# Changing a nanobody against an HPt domain

Target, an HPt domain-containing protein from Nitrospirota: MQNSGDTAPEWLEGDKKLFSGIKNIFIKNVPSQMERLKDAFASNDISTIELLSHSIKGAAAMIGAMPLKEEAGKVEQAAMESDLDNARVCFEGMEREFKKTLSALQSS

Starting nanobody (VHH): EVQLVESGGGLVQAGGSLGLSCSASGLTRDILGTGWYRQAPGKQREFVARIFMFGYTNYADTVKGRFTISRDNAKNTVYLQMNSLKPEDTAVYYCSSYTFDLEQYWGQGTLVTVSS

Predicted structure:
Amino acid sequence: MQNSGDTAPEWLEGDKKLFSGIKNIFIKNVPSQMERLKDAFASNDISTIELLSHSIKGAAAMIGAMPLKEEAGKVEQAAMESDLDNARVCFEGMEREFKKTLSALQSS
Amino acid sequence: EVQLVESGGGLVQAGGSLGLSCSASGLTRDILGTGWYRQAPGKQREFVARIFMFGYTNYADTVKGRFTISRDNAKNTVYLQMNSLKPEDTAVYYCSSYTFDLEQYWGQGTLVTVSS
Repeated sequence: MQNSGDTAPEWLEGDKKLFSGIKNIFIKNVPSQMERLKDAFASNDISTIELLSHSIKGAAAMIGAMPLKEEAGKVEQAAMESDLDNARVCFEGMEREFKKTLSALQSS
Repeated sequence: EVQLVESGGGLVQAGGSLGLSCSASGLTRDILGTGWYRQAPGKQREFVARIFMFGYTNYADTVKGRFTISRDNAKNTVYLQMNSLKPEDTAVYYCSSYTFDLEQYWGQGTLVTVSS
């Protein structure tokens, strides 16, 4: 994980208070989005998979969690191609990066 | 690519109100956040207000309590409601958006003049 600490991203002009607020938004919203994504995979709901992976990709970009952004993008792309088998494979990497990202945000 | 167009600028008396709009087109799905900046003559451009995905908002201290930023996703439009306007709020107001790739886009600006 390359940007999970207390360092505010450059695009936020180094504003640590703003970055702290954005990290809190991630912590409050993304875990439930990940659970909804698991449910969408269980029901083969391609449109929900695409929607939630897109949303999590944006949330990851916002806090600078680039590995999670990349993995979410792979799931999103596979869903856009209606390739559920590949989406499931990519989701394993996305789950790993989400857990790393969340752990890093909560320990800081 | 994202294109931004501001509207709603004009002349208003001190103490009055004015609403600005920022209409986005193009790849609007990938917008992380949209904000307003302003530049008075001879001054540096300064941050005014910003709204992020998930609805989180952020304001400059000089406008807190007087300005409200909001978003209508159906119209791809971000609004800045400006109340209790002061002559020092006179500036060209610019809309700006960041995308998921952290690329920044700007509108052309709209002039707000607050007369005393």

The site was largely helical. It included a hydrophobic patch formed by the target's Leu18, Ile22, Ile25 and Met62, the loop residues Trp11 and Leu12, and a stretch around Gly58 with charged residues nearby.

All structures and outcomes here came from computation, not from an assay. Numbering is sequential along each chain, not by an antibody scheme. Each mutant was made from the incumbent, the best design up to that point, and compared with it.

## F100D

By the model's reckoning, F100D bound far more weakly than the incumbent. Phe100 in CDR3 had rested against the target's His54, Lys57 and Gly58, its backbone hydrogen-bonded to Lys69. The mutant could not be placed reliably. Despite the nearby lysines, a small carboxylate was probably a poor substitute for nonpolar bulk.

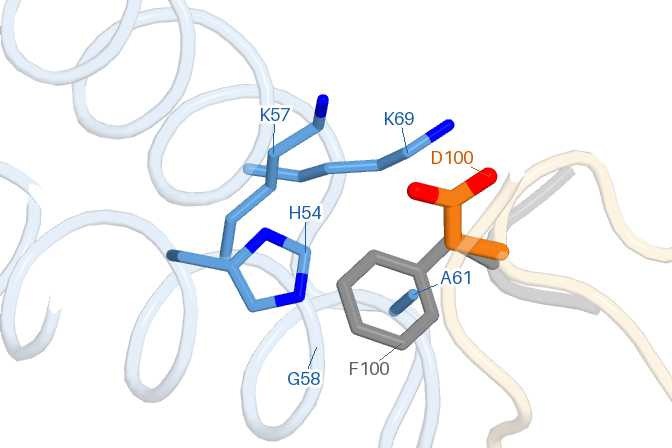
F100D near the target's His54, Lys57 and Gly58, with the old side chain gray, the new one orange and target residues blue. The close-ups each come from a single predicted structure, whose polar contacts are dashed; the text counts only contacts that most of the models share.

## R29L+D30R+N58P

R29L+D30R+N58P was predicted to bind far more weakly, and its pose was uncertain. Arg29 in CDR1 had formed salt bridges with the target's Glu50 and Glu76, which leucine cannot do. Asp30 had grazed the target's His54, and Asn58 had touched Leu18. Any of the changes could have contributed.

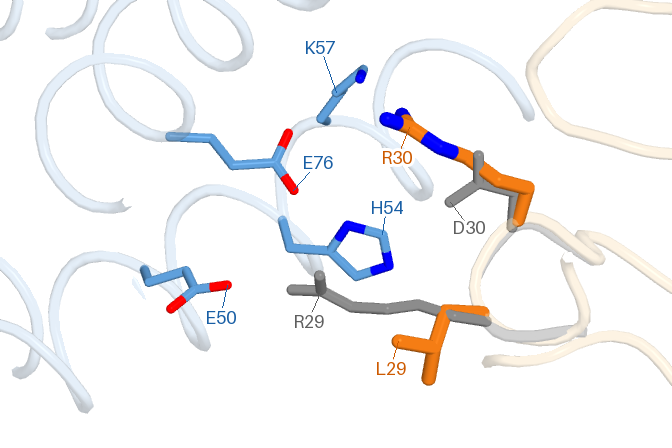
R29L and D30R near the target's Glu50, His54 and Glu76.

## R29P+R50E+Y56M

With R29P+R50E+Y56M, modelled binding moved sharply downward. No dependable pose emerged. Proline removed Arg29's charge, glutamate reversed that of the peripheral Arg50, and methionine replaced a CDR2 ring that had covered the target's Leu18, Gly21, Ile22 and Ile25.

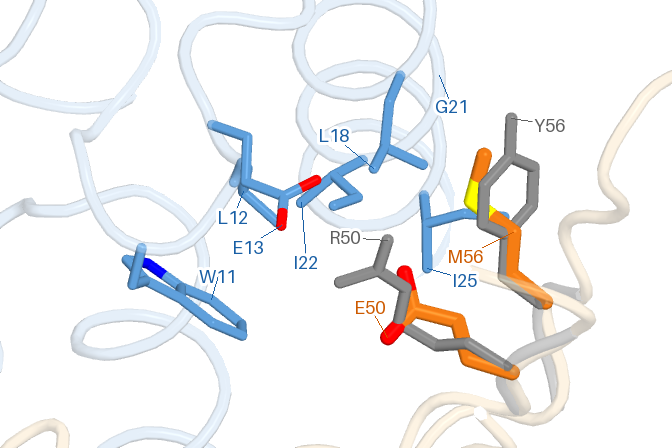
Y56M and R50E near the target's Leu18, Gly21, Ile22 and Ile25.

## R50V+M53L+L102F

Predicted binding strength for R50V+M53L+L102F was far lower than the incumbent's. Arg50 had brushed the target's Leu18, Met53 had met Gly58, and Leu102 had met Trp11. The mutant's placement was unresolved, and these modest contacts did not explain so large a loss.

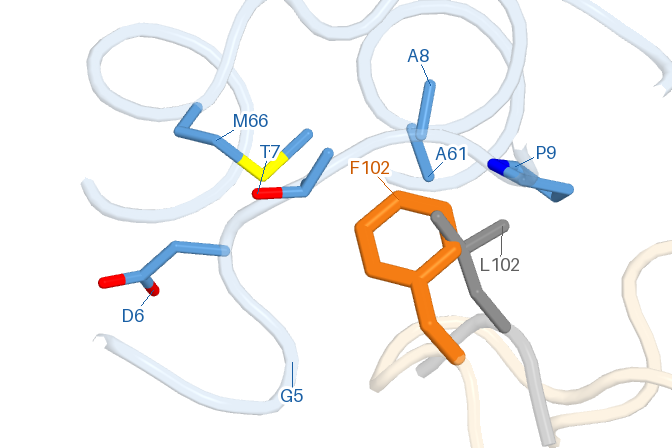
L102F near the target's Pro9, Ala61 and Met66.

## R29Q+Y98L+L102F

R29Q+Y98L+L102F gave a much looser predicted binder, with no trustworthy pose. Glutamine kept polarity at position 29 but lacked the charge for salt bridges. Tyr98 and Leu102 had both leaned on the target's Trp11, so separate parts of the interface were disturbed at once.

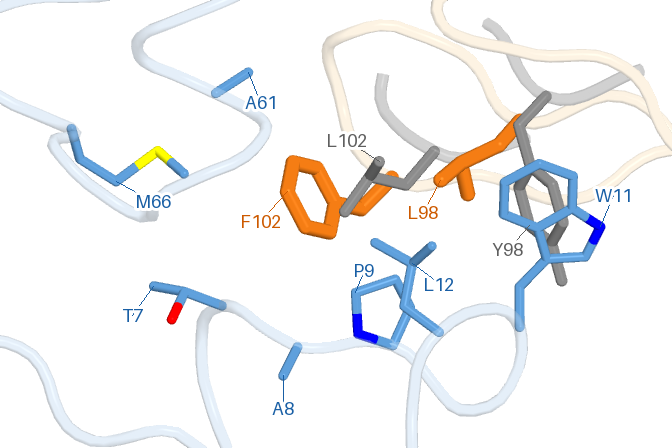
L102F and Y98L near the target's Trp11, Ala61 and Met66.

## F54L+F100Y+L102F

F54L+F100Y+L102F hurt predicted binding badly and left the pose in doubt. Phe54 in CDR2 had reached the target's Ile25, Gln33, Ala59 and Met62, a spread that leucine might not span. The added hydroxyl at 100 and the new ring at 102 could also have mattered.

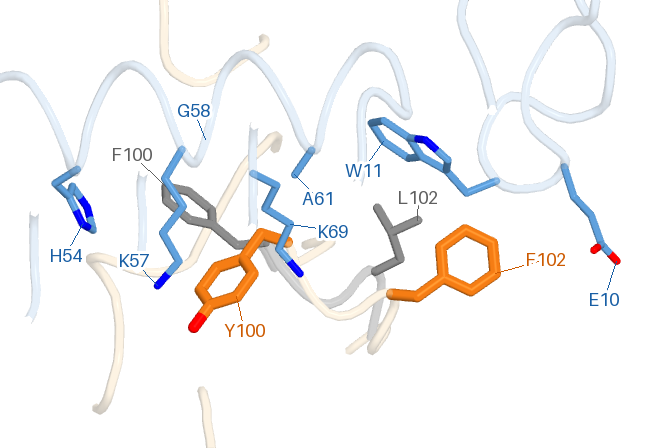
F100Y and L102F near the target's Trp11, His54, Lys57 and Lys69.

## R29S+D101T

The model rated R29S+D101T a far weaker binder and could not settle its position. Arg29 had paired with the target's Glu50 and Glu76, and Asp101 with Lys69. Losing salt bridges from both CDR1 and CDR3 plausibly explained the drop.

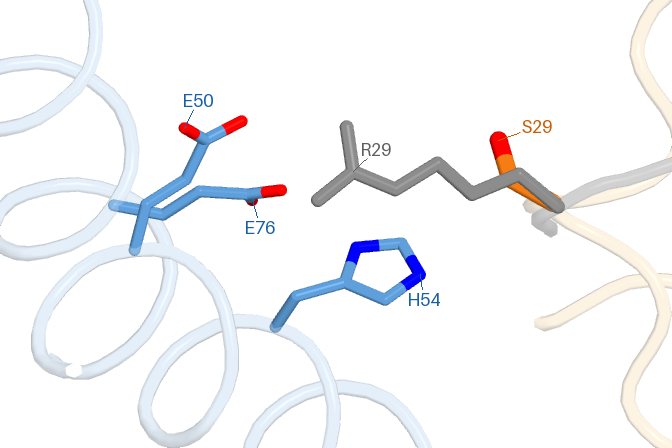
R29S near the target's Glu50, His54 and Glu76.

## N58D+F100I

N58D+F100I was predicted to bind more strongly. Asp58 touched the target's Leu18, as asparagine had. Ile100 kept Lys57 and Gly58 but gave up His54 and the backbone bond to Lys69. Meanwhile, the binder's Met53 gained Ala59 and Met62, and Phe54 gained Val30. CDR2 may have seated better, though neither change could be credited alone. This mutant became the incumbent.

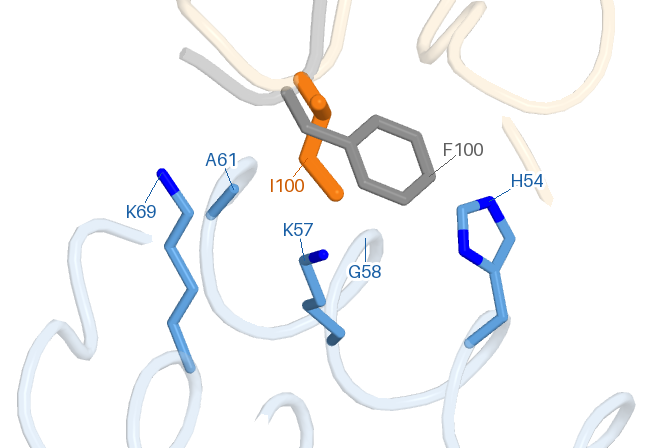
F100I near the target's His54, Lys57, Gly58 and Lys69.

## F54I+I100Q

After F54I+I100Q, computed binding fell steeply, and no reliable pose remained. In the incumbent, Phe54 lay against the target's Asn29, Val30, Gln33 and Ala59, and Ile100 against Lys57 and Gly58. Shortening the first side chain or making the second polar could have weakened this packing.

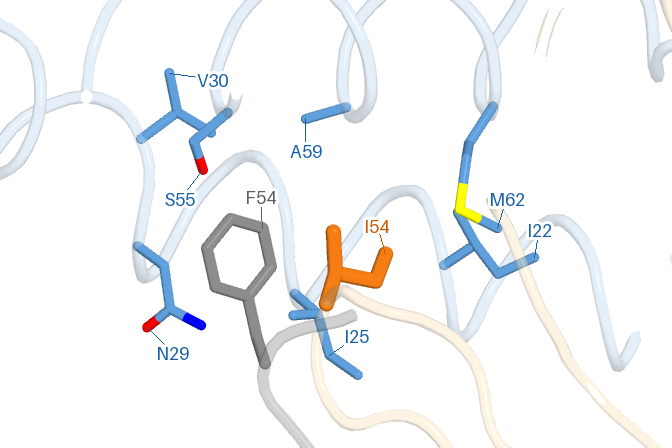
F54I near the target's Ile25, Asn29, Val30 and Ala59.

## L102Y

Predicted binding strength for L102Y was higher. Leucine had touched only the target's Trp11. Tyrosine kept that contact, extended to Ala61 and Met66, and hydrogen-bonded to the backbone of Ala61, which the binder's Leu32 also contacted. A ring with a polar tip apparently suited this spot. The earlier Phe102 mutants lacked that hydroxyl, but they carried other changes too. L102Y was carried forward.

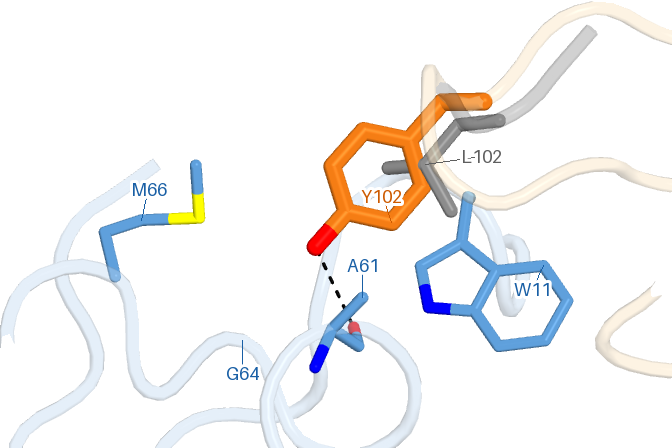
L102Y near the target's Trp11, Ala61, Gly64 and Met66.

## Y56F

Y56F bound about as tightly as the incumbent in the model. Either ring covered the target's Leu18, Gly21, Ile22 and Ile25, suggesting that the hydroxyl added little on this nonpolar surface. A hydrogen bond appeared between the binder's Asp30 and the target's His54, without evident benefit. Tyr56 stayed.

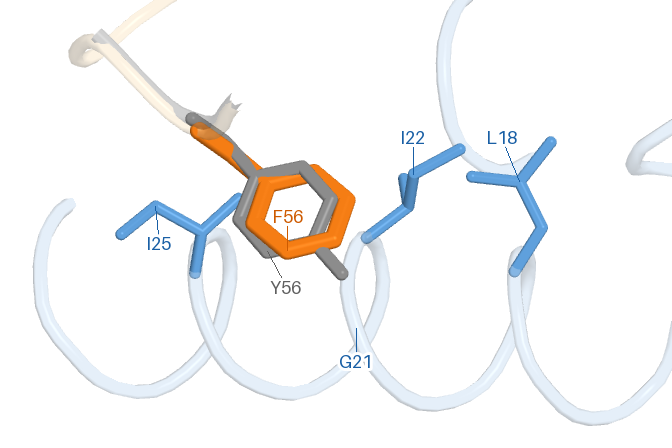
Y56F near the target's Leu18, Gly21, Ile22 and Ile25.

## L32I+G33S+Y98W

L32I+G33S+Y98W helped predicted binding. Ile32 kept the target's Trp11 and Gly58 while trading Ala61 for Met62. Ser33 touched Trp11, where glycine had made no lasting contact, and Trp98 offered it a broader ring than tyrosine had. The binder's Asp30 also hydrogen-bonded to His54. Fuller enclosure of Trp11 was a plausible cause, and the changes entered the incumbent together.

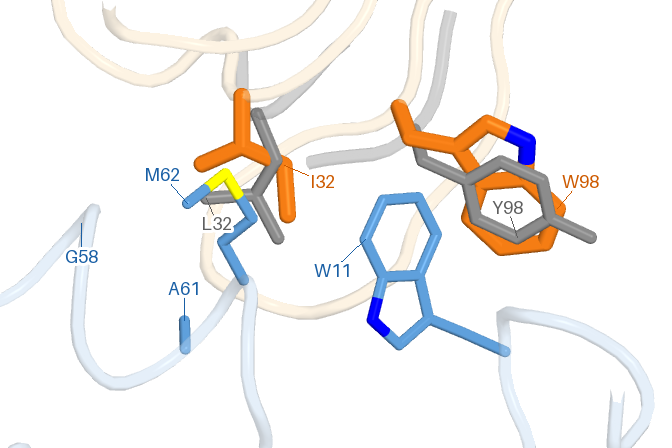
L32I and Y98W near the target's Trp11, Gly58, Ala61 and Met62.

## F52N+I100L+Y102Q

According to the model, F52N+I100L+Y102Q was a far weaker binder, without a dependable pose. Phe52 in CDR2 had nestled among the target's Trp11, Leu12, Leu18, Ile22 and Met62, poor surroundings for a small amide. Gln102 removed the ring beside Ala61 and Met66. Leu100 reshaped a residue that had contacted Lys57 and Gly58 and regained its backbone bond to Lys69. Their separate costs were unknown.

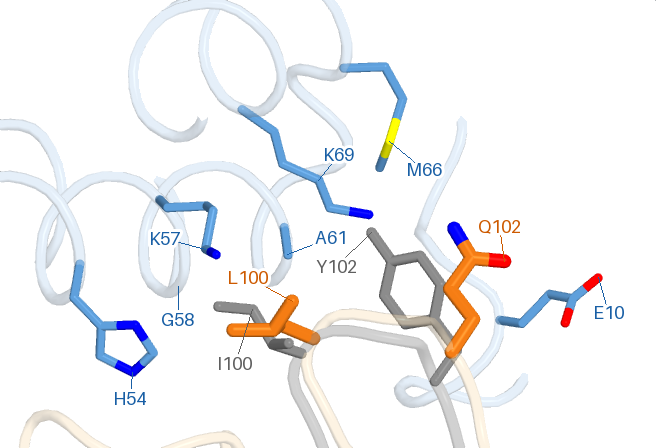
I100L and Y102Q near the target's Lys57, Gly58, Ala61 and Met66.

## R50G+F54L

R50G+F54L was predicted to bind more weakly. Gly50 lost arginine's faint contacts with the target's Asp15 and Leu18. Leu54 retained Ile25 and Asn29 but lost Val30, Gln33, Ala59 and Met62. The missing ring seemed the likelier cause, although this mutant did not isolate it.

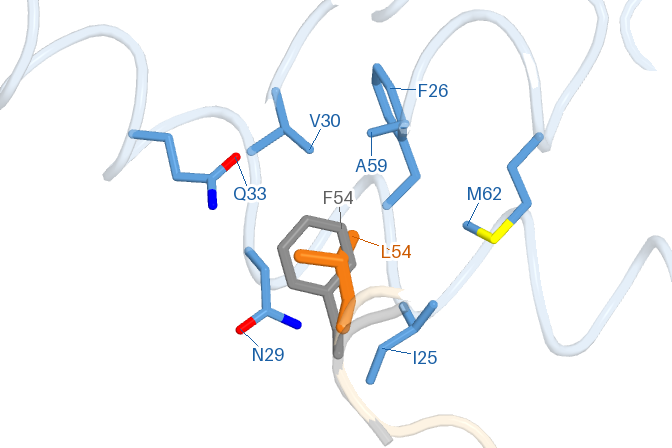
F54L near the target's Ile25, Asn29, Val30, Gln33, Ala59 and Met62.

## S33I

With S33I, modelled binding moved neither clearly up nor down. Isoleucine touched the target's Trp11 just as serine had, and the binder's Ile100 gained contact with Lys69. The extra bulk seemed tolerated but unrewarded, so Ser33 remained.

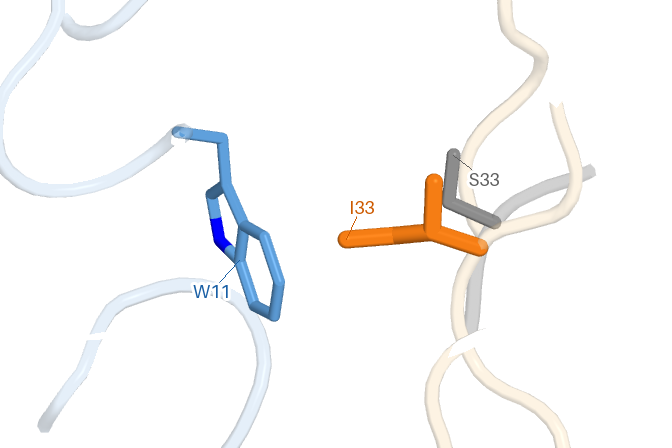
S33I beside the target's Trp11.

## F52W

Predicted binding strength for F52W was lower. Tryptophan met the same target residues as phenylalanine: Trp11, Leu12, Leu18, Ile22 and Met62. However, the binder's Ser33 lost its contact with Trp11, so the larger ring may have crowded the site.

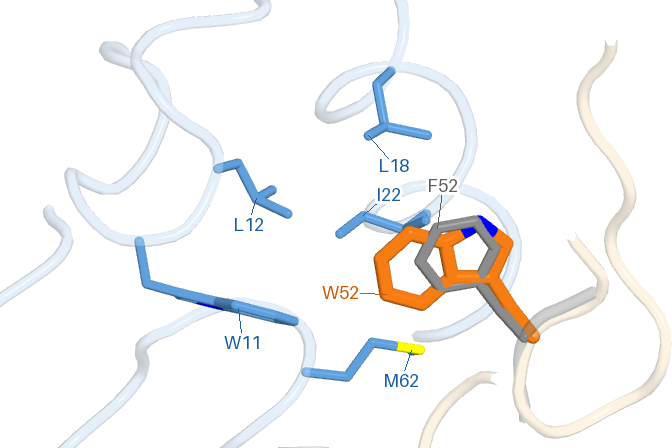
F52W among the target's Trp11, Leu12, Leu18, Ile22 and Met62.

## F54P

F54P made a much looser binder in the prediction. Proline kept the target's Ile25 and Met62 but no longer reached Asn29, Val30, Gln33 or Ala59, and the binder's Asp30 lost its bond to His54. Shorter reach probably mattered, as suspected for leucine and isoleucine, and proline may also have strained the loop.

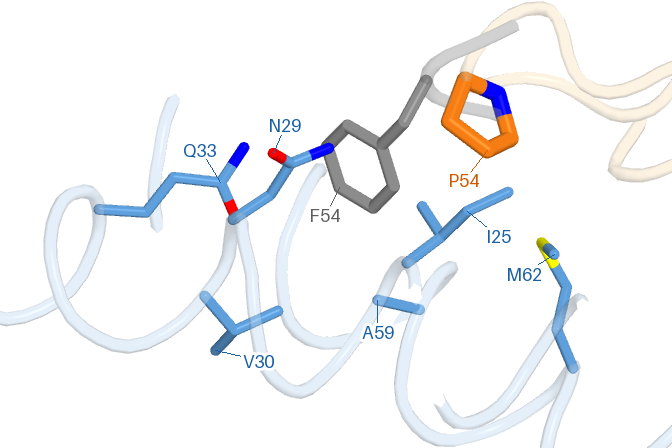
F54P near the target's Ile25, Asn29, Val30, Gln33, Ala59 and Met62.

## The resulting design

The best design carried L32I+G33S+N58D+Y98W+F100I+L102Y. It was predicted to bind far more strongly than the starting nanobody, and its interface was modelled with confidence.

Final sequence: EVQLVESGGGLVQAGGSLGLSCSASGLTRDIISTGWYRQAPGKQREFVARIFMFGYTDYADTVKGRFTISRDNAKNTVYLQMNSLKPEDTAVYYCSSWTIDYEQYWGQGTLVTVSS

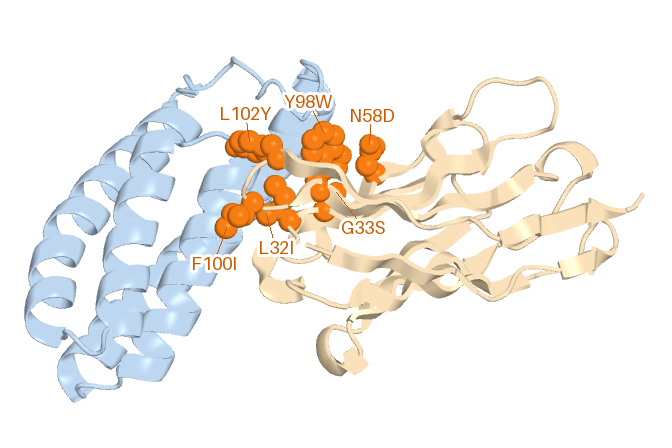
The whole final complex, with the target pale blue, the binder pale orange and side chains that differ from the start as orange spheres.

## What this target wanted

The predictions favored an aromatic CDR2 over the target's hydrophobic patch: phenylalanine at binder positions 52 and 54, and tyrosine or phenylalanine at 56. Around the target's Trp11, they favored Ile32, Ser33 and Trp98 as a group, with isoleucine equally acceptable at 33. Tyr102 was the clearest individual gain, combining ring contact with a hydrogen bond to the target's backbone.

Binder position 100 appeared to suit a nonpolar side chain, with isoleucine favored in combination with Asp58. Arg29 and Asp101 supplied salt bridges to the target's Glu50 and Lys69 and looked worth keeping, although neither was changed alone.

The predictions argued most directly against aspartate at 100, tryptophan at 52 and proline at 54. With less certainty, they also disfavored a polar residue at 52, aliphatic replacements at 54, and loss of the positive charge at 29.